Target, the Rpo4 subunit of archaeal DNA-directed RNA polymerase: MIGDEILDENPITFAETLEILEKKREKENLEFEQRLAFDFVQKFSQLSAEKTRELKEELLEIPKIRNHQAVILINNMPETKSDIQLIFAKERTSLREETVEEILEIIDNYRS

Starting design, a 64-residue minibinder: SRERRRELFEAQAEFLKDFSRSPDERNRERLERFRRALEEGDEFAAQEAFARFLSNSLAKALRS

Computed backbone of the complex, before any changes:
């Protein structure tokens, strides 16, 4: 059975988490753990959910970038090439300098 | 900047302390993975563990 993989499948961005919990809150009270998550992502989400989806689509156009890597980049919104290199230092995907530059340029377009 | 990343990591650590008392075994395991990854200096693994923890915590919210 592959149920664990489905339940544990994909990391989620802060903004998408916030969007889900805001909608849940319109219907009913958040459970304790959901309230803690809500408070955290409300403080640390830097983009709207709509802008987050746009940014993720752009990052995924880069051939070496997979979904979980895009999520981590968006949750961190790194400001320098060095920050990106540190995030990926132990990741199996090796990023060339020009790819790191492209990632930063894309992210910078969403920075306010 | 280094200040913002440090603030984020500190906030994640504070958040996860509140979940250390969670009865949910999976949440405790993900918190331990986050903690170990930070100790090893593996930022990607730490951030992935946190993001997966968020996804798992939302499972109940999606079943409404």
């Amino acid at each position: 059975m592959i149920g664990d993989e489905i339940l544990d499948e994909n990391p989620i961005t802060f903004a998408e988490t916030l969007e889900i919990l805001e909608k849940k809150r319109e219907k009913e009270n958040l459970e304790f753990e959901q309230r803690l998550a809500f408070d955290f992502v409300q403080k640390f989400s830097q983009l709207s959910a709509e802008k987050t989806r746009e940014l993720k689509e752009e990052l995924l156009e880069i051939p070496k970038i997979r979904n979980h890597q895009a999520v981590i980049l968006i949750n961190n919104m790194p400001e320098t090439k060095s920050d990106i290199q540190l995030i990926f230092a132990k990741e199996r995907t090796s990023l060339r300098e020009e790819t790191v530059e492209e990632i930063l340029e894309i992210i910078d377009n969403y920075r306010s | 900047s280094r200040e913002r990343r440090r603030e984020l990591f500190e906030a994640q650590a504070e958040f996860l302390k509140d979940f250390s008392r969670s009865p949910d075994e999976r949440n405790r395991e993900r918190l331990e993975r986050f903690r170990r990854a930070l100790e090893e200096g593996d930022e990607f693994a730490a951030q992935e563990a946190f993001a997966r923890f968020l996804s798992n915590s939302l499972a109940k919210a999606l079943r409404s």

The binder has three helices. Helix 1 lies against target Leu36, Phe40 and Phe44. Helix 3 runs from a pocket around target Ile72 and Ile87, past the target loop bearing Pro11 and Ile12, to target Ile20 and Leu21. All structures and binding outcomes here are computed, not measured. Each trial mutates the parent sequence, meaning the best binder so far.

Problem 1. Binder Ser64, at the end of the chain, only grazes target Lys24 and Glu28. What does Ser64Gln do?

Solution. Predicted binding is essentially unchanged, and the parent sequence stays. Gln64 brushes the same residues just as lightly, so this position probably contributes little.

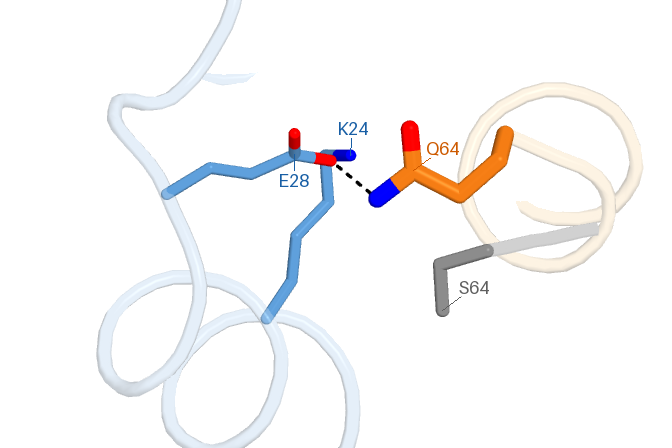
Ser64Gln beside target Lys24 and Glu28, with the old side chain gray, the new one orange and target residues blue. Throughout, dashed lines are the polar contacts of just the one model drawn; the text follows the consensus of the predictions, so the two can differ.

Problem 2. Binder Ser1 hydrogen-bonds through its backbone to target Glu79, binder Phe19 rests on target Glu33 and Leu36, and binder Phe50 meets target Phe14 and Phe40. How does Ser1Asp/Phe19Ile/Phe50Ala fare?

Solution. It ranks about the same and is not kept. Asp1 and Ala50 have no steady partners, while Ile19 retains target Leu36. New contacts elsewhere, including a salt bridge from binder Asp42 to target Lys90, may offset the losses.

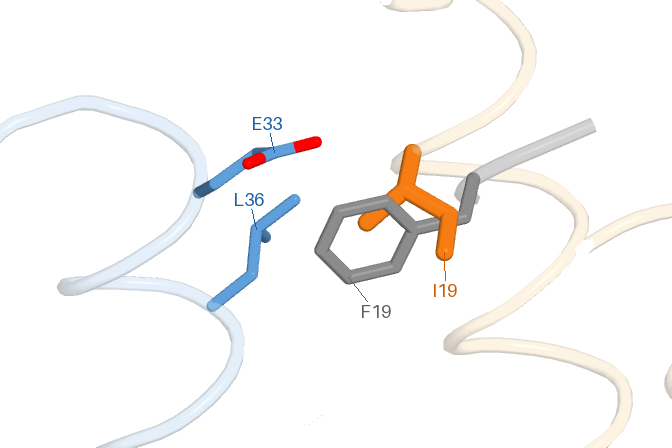
Phe19Ile with target Glu33 and Leu36.

Problem 3. In binder helix 3, Gln47 leans on target Ile72, Glu48 skims target His68 and Ile72, and Asn56 just reaches target Leu7. What follows from Gln47Lys/Glu48Tyr/Asn56Asp?

Solution. The variant ranks worse. It cannot be placed reliably on the target, so contacts offer no explanation and no single mutation can be blamed.

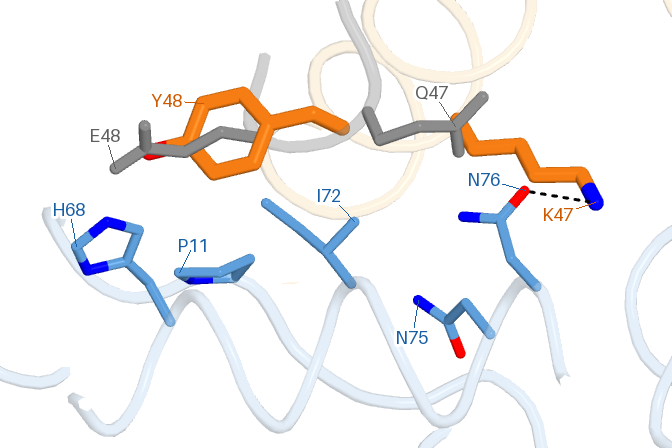
Glu48Tyr and Gln47Lys with target Pro11, His68, Ile72, Asn75 and Asn76.

Problem 4. Binder Phe44 sits in the pocket formed by target His68, Gln69, Ile72, Ile87, Phe88 and Glu91. Binder Phe50 touches target Phe14 and Phe40, and binder Arg52 contacts target Pro11 and hydrogen-bonds to the target Glu9 backbone. How does Phe44Tyr/Phe50Tyr/Arg52His compare?

Solution. It is a poorer predicted binder, with an uncertain position on the target. Burying tyrosine hydroxyls among nonpolar side chains may be costly, though losing the arginine could also matter.

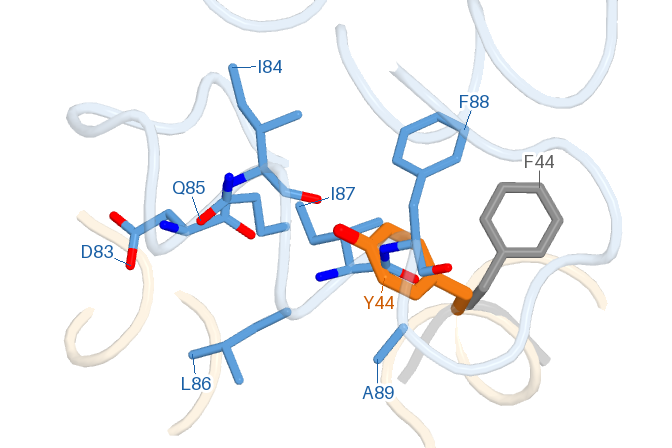
Phe44Tyr, overlaid on the parent's pose, with target Asp83, Ile84, Gln85, Leu86, Ile87, Phe88 and Ala89.

Problem 5. Binder Ser1 engages target Glu79, binder Asp42 lies in a loop against target Lys90, and binder Phe44 occupies the pocket. What is the effect of Ser1Thr/Asp42Leu/Phe44His?

Solution. Predicted binding is greatly reduced, and no dependable arrangement of the complex emerges. The smaller, more polar histidine may suit the pocket poorly, but this trial does not isolate it.

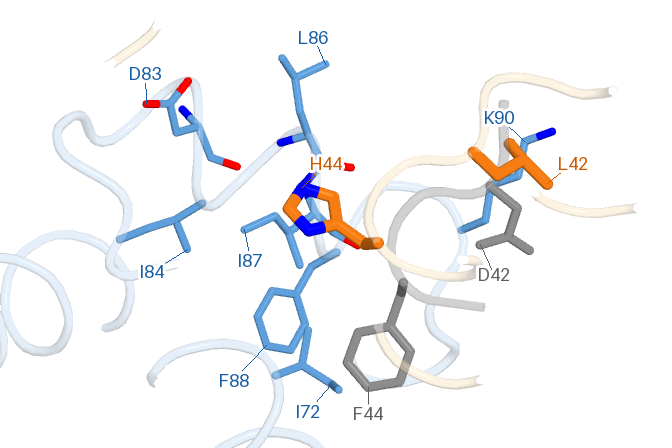
Phe44His and Asp42Leu, overlaid on the parent's pose, with target Ile72, Asp83, Ile84, Leu86, Ile87, Phe88 and Lys90.

Problem 6. Binder Ala51, in helix 3, nestles against target Pro11 and shares a backbone-to-backbone hydrogen bond with target Ile12. What happens with Ala51Gly?

Solution. It underperforms in silico. Gly51 keeps the hydrogen bond but loses the contact with target Pro11. The methyl group probably supplies useful packing, and glycine may also loosen the helix.

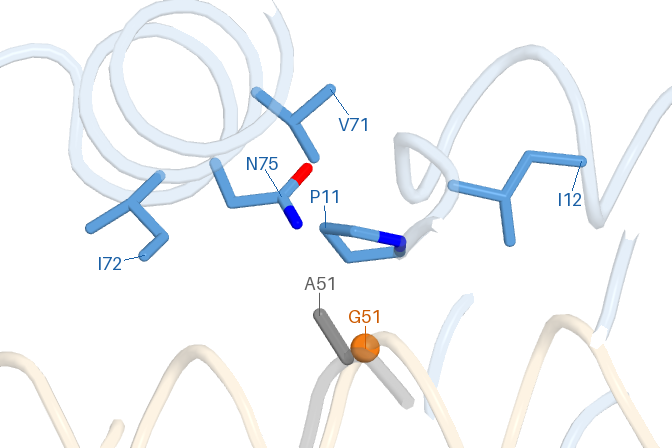
Ala51Gly with target Pro11, Ile12, Val71, Ile72 and Asn75.

Problem 7. Binder Leu58, late in helix 3, presses against target Ile12, Thr17, Ile20 and Leu21. How does Leu58Val fare?

Solution. Predicted binding is greatly improved, and this becomes the parent sequence. Val58 still meets target Ile12, Thr17 and Ile20. Binder Ser55 gains a hydrogen bond to the target Ile12 backbone, while binder Asp18 and Arg26 reach target Leu36 and Asp8, respectively. A shorter hydrophobic side chain may let the helix settle more snugly.

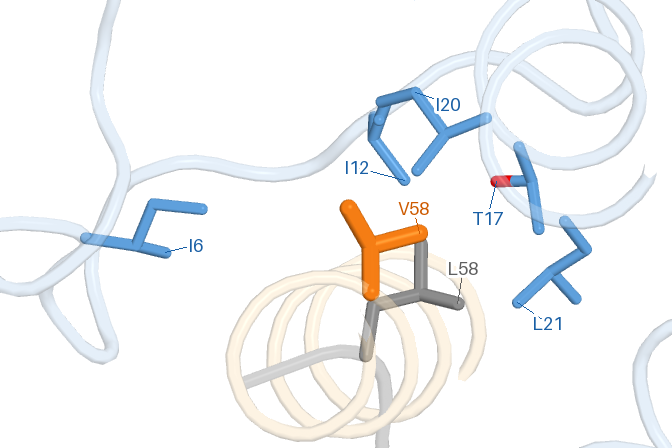
Leu58Val with target Ile6, Ile12, Thr17, Ile20 and Leu21.

Problem 8. Binder Ala51 touches target Pro11 and bonds backbone to backbone with target Ile12. What does Ala51Ser do?

Solution. The variant ranks worse. Ser51 still touches target Pro11 and hydrogen-bonds to the target Ile12 backbone, but binder Phe15 loses target Ala37 and Phe40. The added hydroxyl may fit awkwardly where the chains approach so closely.

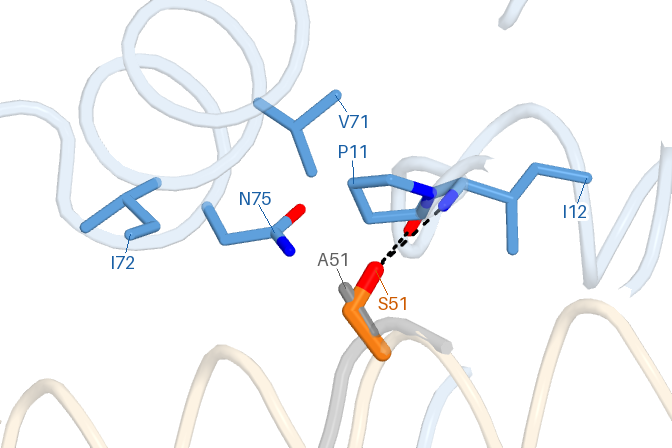
Ala51Ser with target Pro11, Ile12, Val71, Ile72 and Asn75.

Problem 9. Binder Arg30, in helix 2, forms a salt bridge and a hydrogen bond with target Asp8. Binder Phe44 fills the pocket, and binder Ser55 hydrogen-bonds to the backbone of target Asn10 and Ile12. What comes of Arg30Trp/Phe44Asn/Ser55Leu?

Solution. The result is a far poorer predicted binder. Trp30 has no lasting contact, Asn44 trades the pocket packing for a hydrogen bond to target Glu91, and Leu55 touches target Ile12 without serine's hydrogen bonds. Lost packing and lost polar bonds plausibly both contribute.

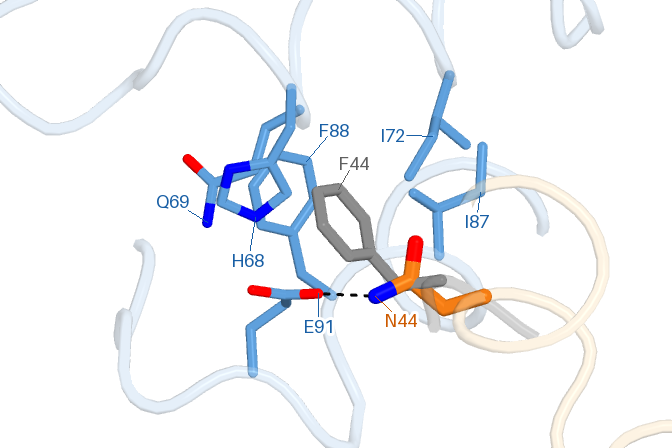
Phe44Asn with target His68, Gln69, Ile72, Ile87, Phe88 and Glu91.

Problem 10. In binder helix 1, Arg5 lies against target Asp83 and Ala11 against target Phe44, while binder Arg30 pairs with target Asp8. How does Arg5Gln/Ala11Gly/Arg30Leu compare?

Solution. It outperforms the parent sequence in silico, and all three mutations carry forward. Gln5 stays on target Asp83, Gly11 only grazes target Phe40 and Phe44, and Leu30 has no steady partner. Binder Ser55 picks up target Pro11, but salt bridges to target Asp8 disappear, so the contacts do not readily explain the gain.

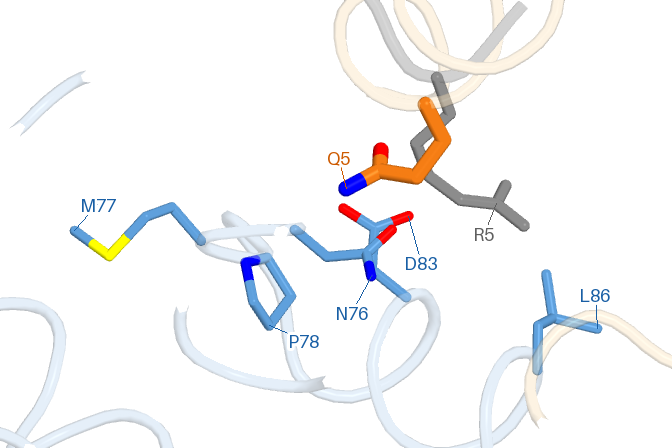
Arg5Gln with target Asn76, Met77, Pro78, Asp83 and Leu86.

Problem 11. Binder Ser20 and Asn56 make no consistent target contact, while binder Ala51 meets target Pro11 and Ile12. What follows from Ser20Lys/Ala51Ser/Asn56Gln?

Solution. Predicted binding is sharply reduced. Lys20 finds no partner, Gln56 brushes target Asp8, and Ser51 retains both neighbours. Binder Phe44 loses its contact with target Gln69 and a backbone hydrogen bond to target Ile87. Trial 8 makes the serine the leading suspect.

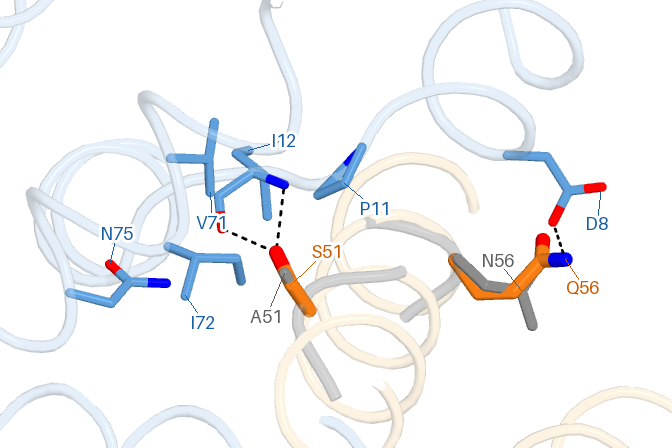
Ala51Ser and Asn56Gln with target Asp8, Pro11, Ile12, Val71, Ile72 and Asn75.

Problem 12. Binder Phe44 spans the pocket and shares a backbone hydrogen bond with target Ile87. What is the effect of Phe44Leu?

Solution. It ranks worse. Leu44 reaches target Gln69, Ile72, Ile87 and Glu91, but loses target His68, Phe88 and the backbone bond. Hydrophobicity alone seems insufficient; the broad aromatic ring probably fills the space better.

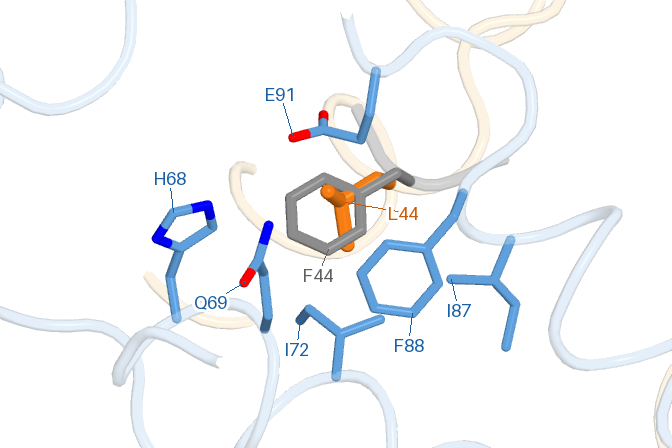
Phe44Leu with target His68, Gln69, Ile72, Ile87, Phe88 and Glu91.

Problem 13. Binder Ala51 still rests on target Pro11 and bonds to target Ile12. How does Ala51Ser alone fare in the current parent sequence?

Solution. It underperforms badly in silico. Ser51 keeps both partners, and binder Glu48 loses target Ile72, changes too modest to explain the drop. Crowding or the cost of burying a hydroxyl may be responsible. This mutation could by itself account for trial 11.

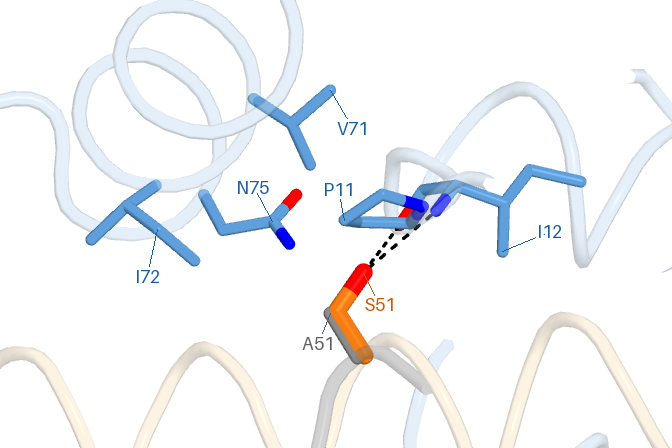
Ala51Ser with target Pro11, Ile12, Val71, Ile72 and Asn75.

Problem 14. Binder Glu43 skims target Leu86 and Ile87, next to binder Phe44 in the pocket. Binder Ser55 hydrogen-bonds to the target Asn10 backbone and touches target Pro11 and Ile12. What does Glu43Ala/Phe44Leu/Ser55Gly do?

Solution. The variant ranks far worse. Ala43 stays peripheral, Leu44 contacts only target Ile72, Ile87 and Glu91, and Gly55 loses the hydrogen bond and most of its packing. Weakening the hold on the target loop probably compounds the cost of Phe44Leu.

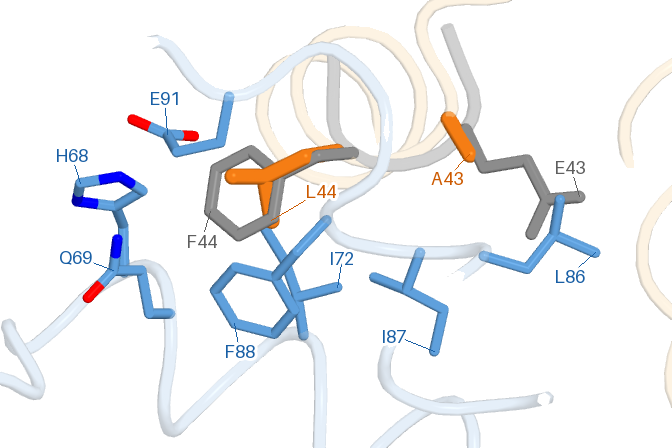
Phe44Leu and Glu43Ala with target His68, Gln69, Ile72, Leu86, Ile87, Phe88 and Glu91.

Problem 15. Binder Phe19 covers target Glu33 and Leu36, binder Gly41 just reaches target Lys90, and binder Arg63 has no steady partner. How does Phe19Asp/Gly41Phe/Arg63Met compare?

Solution. Predicted binding is reduced. Asp19 loses both contacts, while Phe41 and Met63 add none. Unlike the isoleucine of trial 2, aspartate offers target Leu36 little nonpolar surface and may be repelled by target Glu33, although its effect is not isolated.

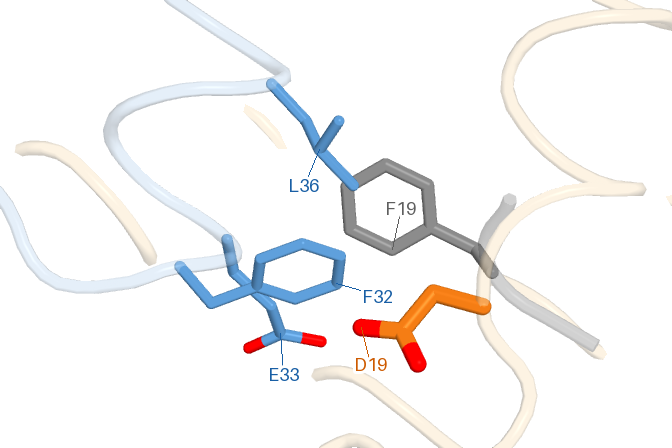
Phe19Asp with target Phe32, Glu33 and Leu36.

Problem 16. Binder Gln47 leans on target Ile72, while binder Ala51 and Ser55 pack and hydrogen-bond along target Asn10 to Ile12. What happens with Gln47Ser/Ala51Gly/Ser55Gly?

Solution. It is a poorer predicted binder. Ser47 keeps target Ile72 and adds a hydrogen bond to target Asn76, but Gly51 retains only its backbone bond and Gly55 hardly meets the loop. The glycines likely cost both packing and helix stability.

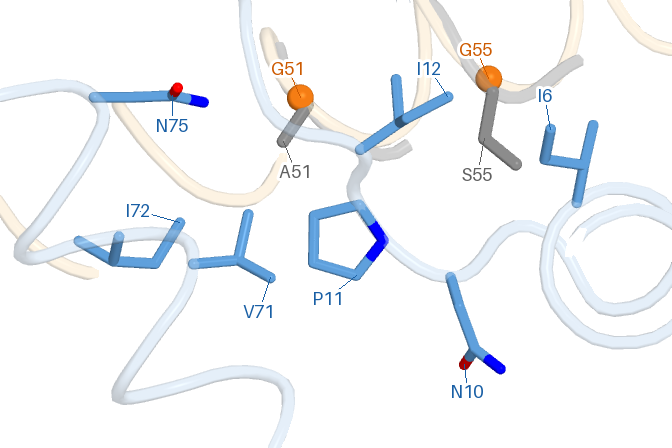
Ser55Gly and Ala51Gly with target Ile6, Asn10, Pro11, Ile12, Val71, Ile72 and Asn75.

The best design comes from trial 10, carries Arg5Gln/Ala11Gly/Arg30Leu/Leu58Val, and is a far better predicted binder than the start: SRERQRELFEGQAEFLKDFSRSPDERNRELLERFRRALEEGDEFAAQEAFARFLSNSVAKALRS

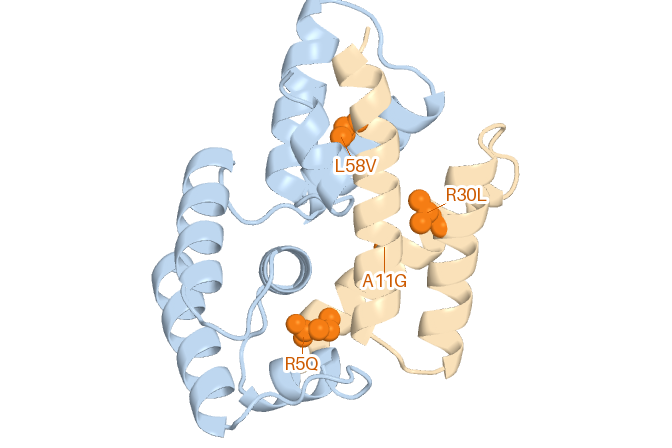
The final complex, with the target pale blue, the binder pale orange and side chains that differ from the start as orange spheres.

Against this target, the predictions favor a close-fitting helix 3. Binder position 44 does best with phenylalanine in the pocket around target Ile72, Ile87 and Phe88. Binder position 51 favors alanine against target Pro11, and position 58 favors compact valine over leucine near target Thr17 and Ile20. Serine at binder position 55 appears useful for bonding to the target loop's backbone, as does a hydrophobic residue at position 19 for covering target Leu36, though both inferences rest on combined mutations. Binder Phe50 and the Arg30 salt bridge seem dispensable in the combinations of trials 2 and 10, respectively.

The predictions argue against glycine or serine at binder position 51 and leucine at 44. Less certainly, they also disfavor more polar side chains at 44, glycine or leucine at 55, and aspartate at 19.